User: The target is an unannotated protein from an Actinomycetes bacterium.

Target sequence: MDDSLVARVDLKADRKTRTLIVRSAHWEEQRPTDGVERLTAVVRDAAHWRGLENIVVEDWGDASRDLRRALG

Starting nanobody, numbered sequentially: QVQLQESGGGLVQAGGSLRLSCAASGYIFSIDYMGWYRQAPGKEREFVAAIVNGVILLYADSVKGRFTISRDNAKNTVYLQMNSLKPEDTAVYYCAARLRGRPNEYYWGQGTQVTVSS

This is the structural model for those sequences.
Amino acid sequence: MDDSLVARVDLKADRKTRTLIVRSAHWEEQRPTDGVERLTAVVRDAAHWRGLENIVVEDWGDASRDLRRALG
Amino acid sequence: QVQLQESGGGLVQAGGSLRLSCAASGYIFSIDYMGWYRQAPGKEREFVAAIVNGVILLYADSVKGRFTISRDNAKNTVYLQMNSLKPEDTAVYYCAARLRGRPNEYYWGQGTQVTVSS
Repeated sequence: MDDSLVARVDLKADRKTRTLIVRSAHWEEQRPTDGVERLTAVVRDAAHWRGLENIVVEDWGDASRDLRRALG
Repeated sequence: QVQLQESGGGLVQAGGSLRLSCAASGYIFSIDYMGWYRQAPGKEREFVAAIVNGVILLYADSVKGRFTISRDNAKNTVYLQMNSLKPEDTAVYYCAARLRGRPNEYYWGQGTQVTVSS
């Protein structure tokens, strides 16, 4: 069981554009091997659960570039 | 199948702190999401914070830097430490949990009132 924190993400919903905005994303420790895949899945799921069609990742935090690239 | 019990709400002055707790019981081994939502009178329920898969923290931008979510795995309890409280944080706070494999099924607690006076 891995009880270490992997990442922290700050989110904003823009309901007019139906967009989940990732305001920042930070790795909590050295990035794990599958960290980008896990983080991407969580962000997509958060958008889906809230009925938001789009995801935009802003340039704050050391996980944001990897997340934006993975979301495509 | 999952029961959620919130505690820790109350009345506090602006600038103060409260710590909310949510204890999960029942069929808890497949919970992959626990978090907090809030609803003020006349407003839609809004996301506050969550911990996903026990390791990824999500926060609403409006509480960034003031609220911290944490989990005690041994107790299956999540906490929301709320610092620097503002009157705008006044709401009923609901704990939510989701089981892995059931992405559209959330379990909700009864809610706990947080009131921040100016």

Expert: All structures and binding effects here are model predictions, not experimental findings.

User: How should the Y106F candidate rank against the starting nanobody?

Expert: Above it in predicted binding, so it becomes the template for further substitutions. Both rings at this CDR3 position pack against the target's Trp49. Phenylalanine lacks only the hydroxyl, so a less polar ring may suit that surface.

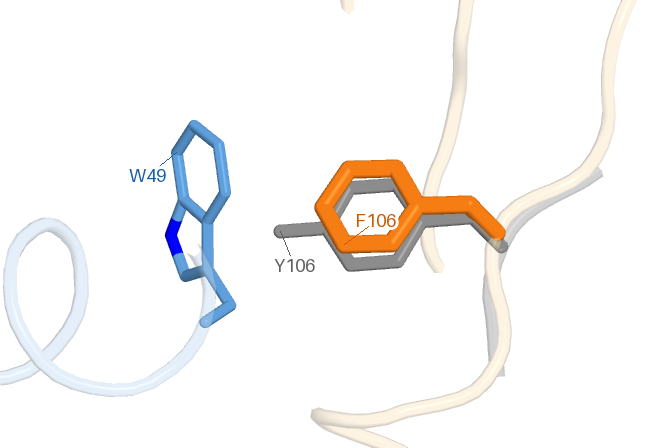
Y106F beside target Trp49, with the old side chain gray, the new one orange and target residues blue. Only one of the repeated predictions is pictured each time, with dashes for its possible hydrogen bonds; the text goes by what most predictions agree on, which may be fewer bonds.

User: Is binding lost with N53D, V55R and L58F in CDR2?

Expert: Yes, predicted binding declines sharply. Position 53 still only grazes target Val42, and Phe58 adds target Val43 to leucine's contacts. Arg55 gains a hydrogen bond to the target's Ser4 backbone but sits near its Arg38. Repulsion is plausible, though no substitution is isolated.

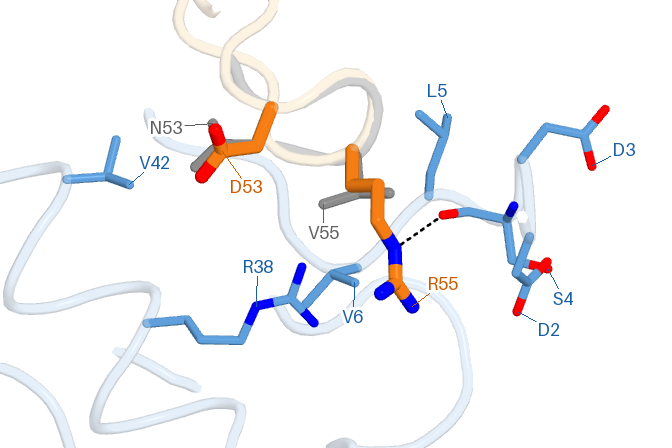
V55R and N53D with target Ser4, Val6, Arg38 and Val42.

User: Do V55I, L57F and F106L compromise recognition?

Expert: Yes, severely in the prediction, which finds no reliable pose. In the template, Val55 and Leu57 form backbone hydrogen bonds with target Val6, Ala7 and Val9. Larger side chains might disturb that pairing, but Phe106's ring goes too.

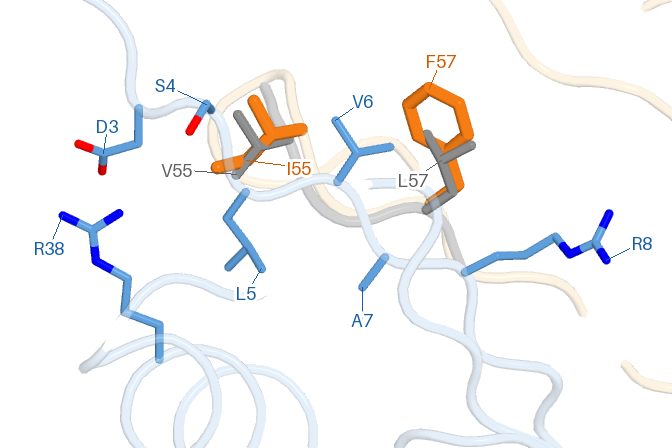
V55I and L57F near target Leu5, Val6, Ala7 and Arg8.

User: Where does Y33P with V55M and L58T rank?

Expert: Far below the template, with no dependable predicted placement. Tyr33 in CDR1 has no stable contact to lose, though proline could distort its backbone. Threonine also offers less nonpolar surface than Leu58 for target Val9, Leu11 and Val42. The effects cannot be separated.

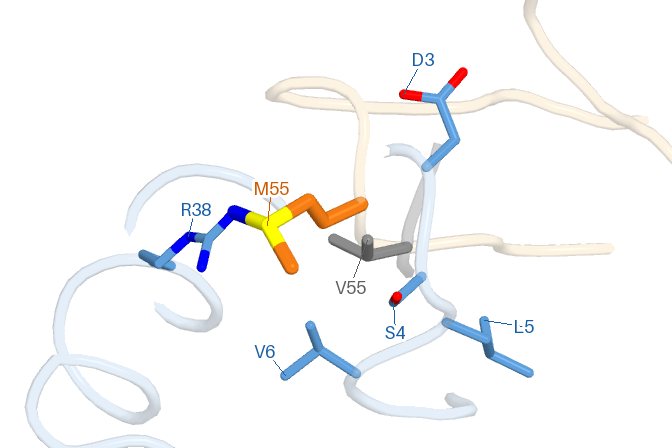
V55M near target Ser4, Val6 and Arg38.

User: Is binding lost with F29S, D32N and F106Y?

Expert: Yes, predicted binding declines. Neither CDR1 position touches the target consistently, before or after. Tyr106 still meets target Trp49, and the binder's Val55 picks up target Ser4. Undoing Y106F could explain the drop, although the CDR1 substitutions may contribute.

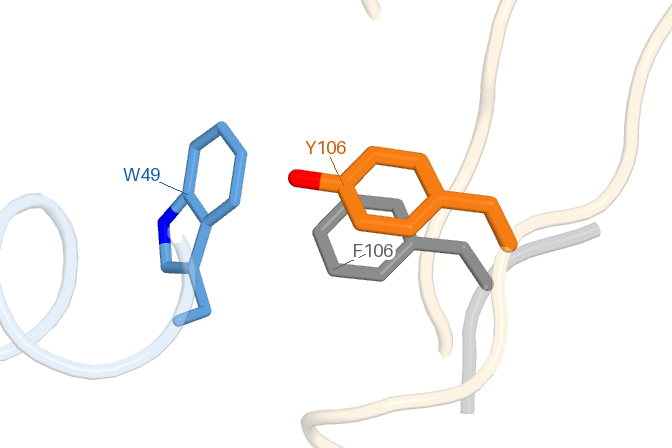
F106Y beside target Trp49.

User: Does I56D compromise recognition?

Expert: Yes, predicted recognition is far poorer, and the pose becomes uncertain. Ile56 in CDR2 rests against Arg38, Leu39 and Val42 on a target helix. Aspartate probably puts a charge where nonpolar packing is needed, despite the nearby arginine.

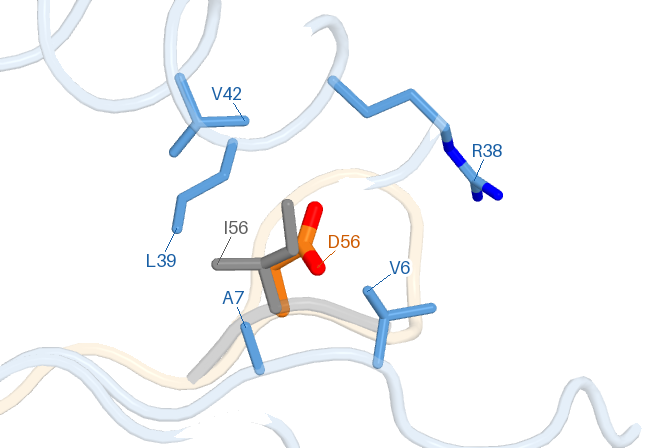
I56D overlaid on the template's pose, near target Arg38, Leu39 and Val42.

User: How should Y59R rank?

Expert: About level in predicted binding, so the template stays. This CDR2 position keeps its backbone hydrogen bonds to target Val9 and Leu11. Arginine trades tyrosine's packing on target Arg8 for a salt bridge to target Asp10, a gain perhaps offset by Arg8's nearby positive charge.

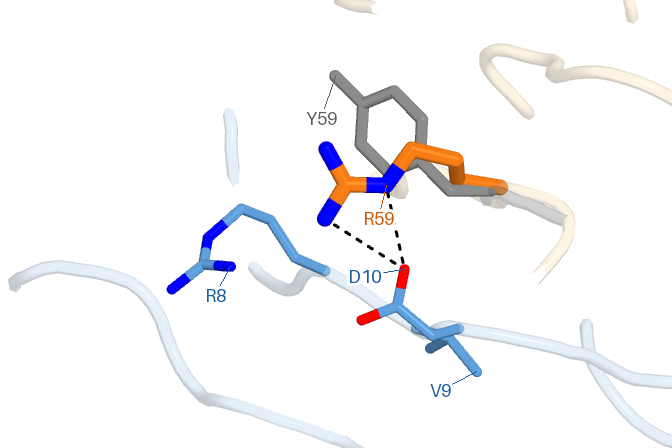
Y59R with target Arg8, Val9 and Asp10.

User: Is binding lost with Y33K, Y59L and F106Y?

Expert: Yes, predicted binding falls steeply, with no convincing pose. The candidate adds a charge to CDR1, removes the ring lying against target Arg8 and restores the less favored Tyr106. Their individual shares are unknown.

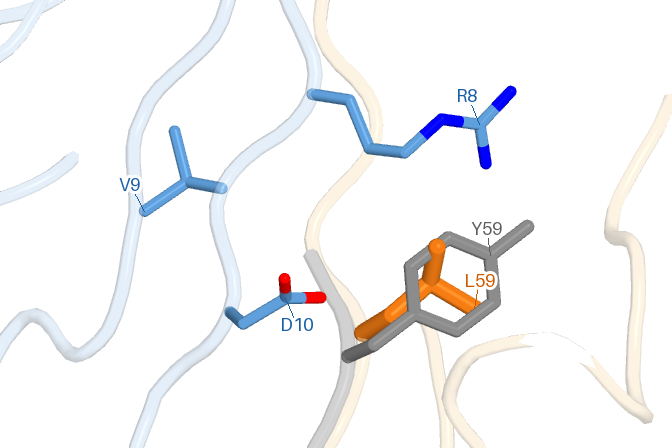
Y59L near target Arg8, Val9 and Asp10.

User: Does V55I alone compromise recognition?

Expert: Yes, greatly, according to the prediction. Isoleucine keeps valine's hydrogen bond and packing with target Val6, and also reaches target Arg38, so the contacts don't explain the loss. This substitution could account for the earlier drop with L57F and F106L.

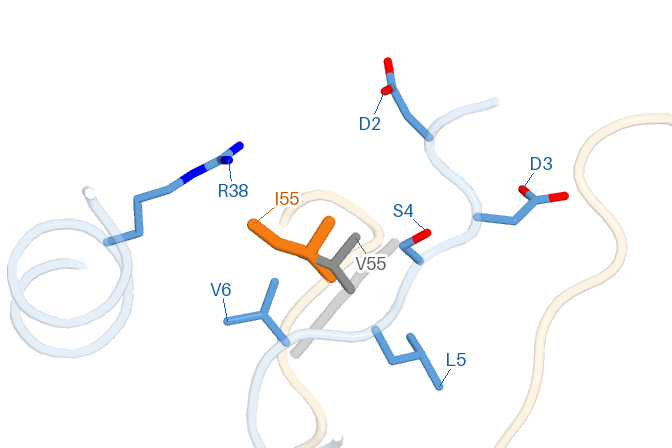
V55I with target Ser4, Val6 and Arg38.

User: Where does L58Y rank?

Expert: Far below the template in predicted binding, without a trustworthy pose. Leu58 fits between Val9 and Leu11 on the target's strand and Val42 on its helix. A bulky, rigid ring may not fit there, consistent with the earlier Phe58 candidate.

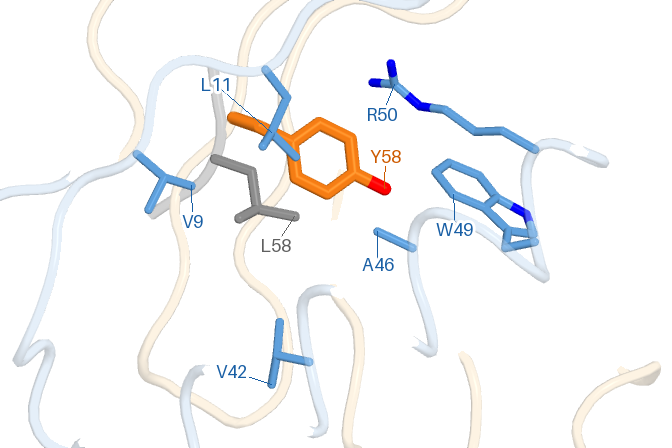
L58Y among target Val9, Leu11, Val42 and Trp49.

User: Is binding lost with L58E?

Expert: No, predicted binding is roughly preserved, and the template stays. The pose shifts: Glu58 replaces leucine's packing with a salt bridge to target Arg8 and backbone bonds to Val9 and Leu11, though it lies near the target's like-charged Asp10. The binder's Gly54 takes over Val55's bond to target Val6. The tolerance probably depends on this rearrangement.

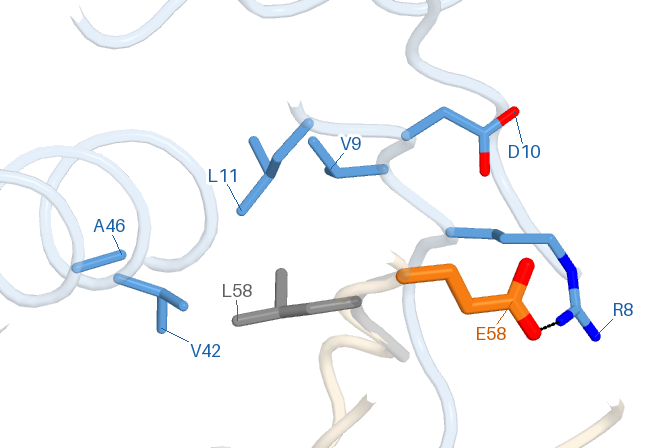
L58E with target Arg8, Val9, Asp10 and Leu11.

User: Does F106S compromise recognition?

Expert: Yes, predicted recognition weakens. Serine still touches target Trp49, but probably covers less of it than phenylalanine does. Together with the tyrosine result, this suggests a preference for a nonpolar ring.

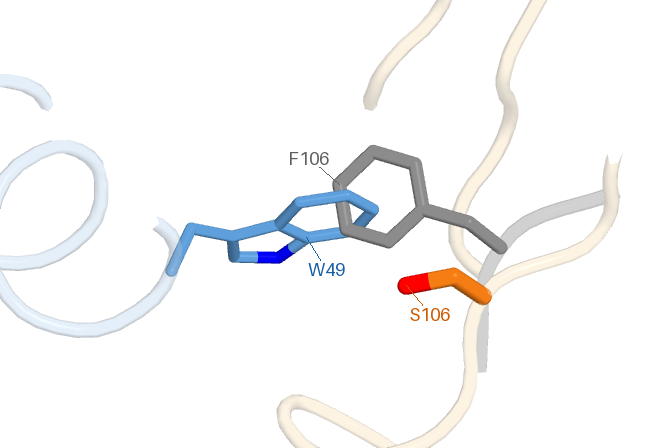
F106S beside target Trp49.

User: How should R98S rank?

Expert: Far below the template, and the predicted pose is unreliable. Arg98 in CDR3 forms a salt bridge with Asp45 on the target's helix. Serine is short and uncharged, so it probably removes an important anchor.

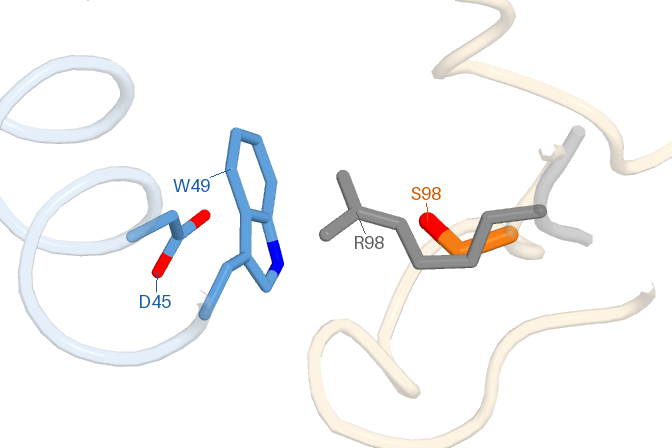
R98S near target Asp45 and Trp49.

User: Is binding lost with V55L, L57A and Y59R?

Expert: No, predicted binding improves, and this becomes the template. Leu55 keeps its hold on target Val6, adding a backbone bond to Ala7 and packing on Arg38. Ala57 retains its backbone bonds and contact with target Arg8, while the binder's Ile51 takes up packing on target Leu5. Arg59 pairs with target Asp10, now without the close approach to Arg8's charge.

Y59R alone is neutral, so the gain presumably needs at least one of the others. Ile55 also reaches target Arg38, so that contact alone cannot explain it.

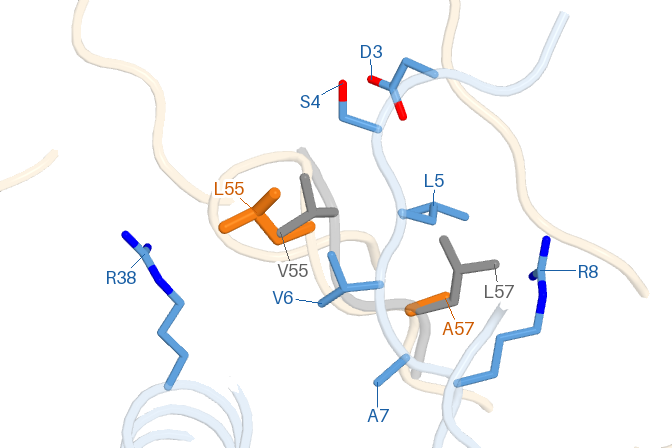
V55L and L57A with target Leu5, Val6, Ala7, Arg8 and Arg38.

User: Does I56P compromise recognition?

Expert: Yes, predicted recognition drops sharply, leaving no credible pose. Like aspartate, proline probably cannot reproduce isoleucine's packing on target Arg38, Leu39 and Val42. It may also kink the segment that pairs with the target's strand.

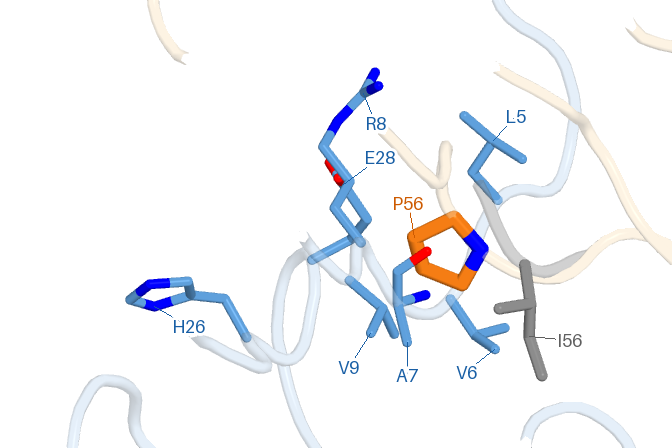
I56P overlaid on the template's pose, near target Val6, Ala7 and Arg8.

User: Where does Y33L rank?

Expert: Above the template in predicted binding, so it is kept. In this template Tyr33 does touch target Trp49, and leucine maintains that contact. The binder's Arg98 now packs on Trp49 too, perhaps because the smaller side chain leaves it room.

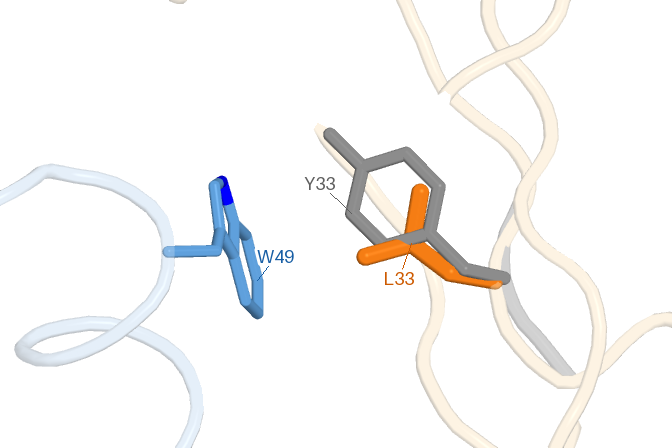
Y33L beside target Trp49.

User: Which design is best overall, and what does this target want?

Expert: The best carries Y33L, V55L, L57A, Y59R and Y106F. It is predicted to bind far better than the starting nanobody, with a confidently modelled interface.

Final sequence: QVQLQESGGGLVQAGGSLRLSCAASGYIFSIDLMGWYRQAPGKEREFVAAIVNGLIALRADSVKGRFTISRDNAKNTVYLQMNSLKPEDTAVYYCAARLRGRPNEFYWGQGTQVTVSS

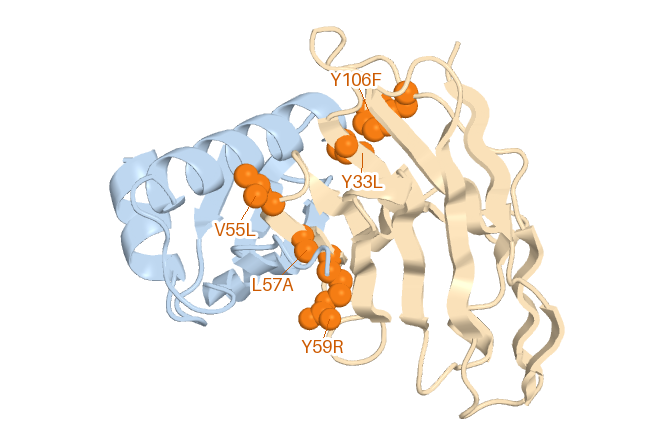
The final complex, with the target pale blue, the binder pale orange and side chains that differ from the start as orange spheres.

The predictions favor a CDR2 whose backbone, at positions 55, 57 and 59, pairs with the target from Val6 to Leu11. Nonpolar Ile56 and Leu58 pack toward the target's helix, although Glu58 is tolerated in a shifted pose. Leu55 and a small Ala57 are favored in combination with Arg59.

Around target Trp49, they favor nonpolar Leu33 and Phe106. Charge pairs complete the interface: binder Arg98 with target Asp45, and Arg59 with Asp10. The framework's Lys64 and Asp61 pair with target Asp10 and Arg23, though neither is varied here.

The predictions argue against isoleucine at 55, aspartate or proline at 56, tyrosine at 58, serine or tyrosine at 106, and giving up Arg98's salt bridge.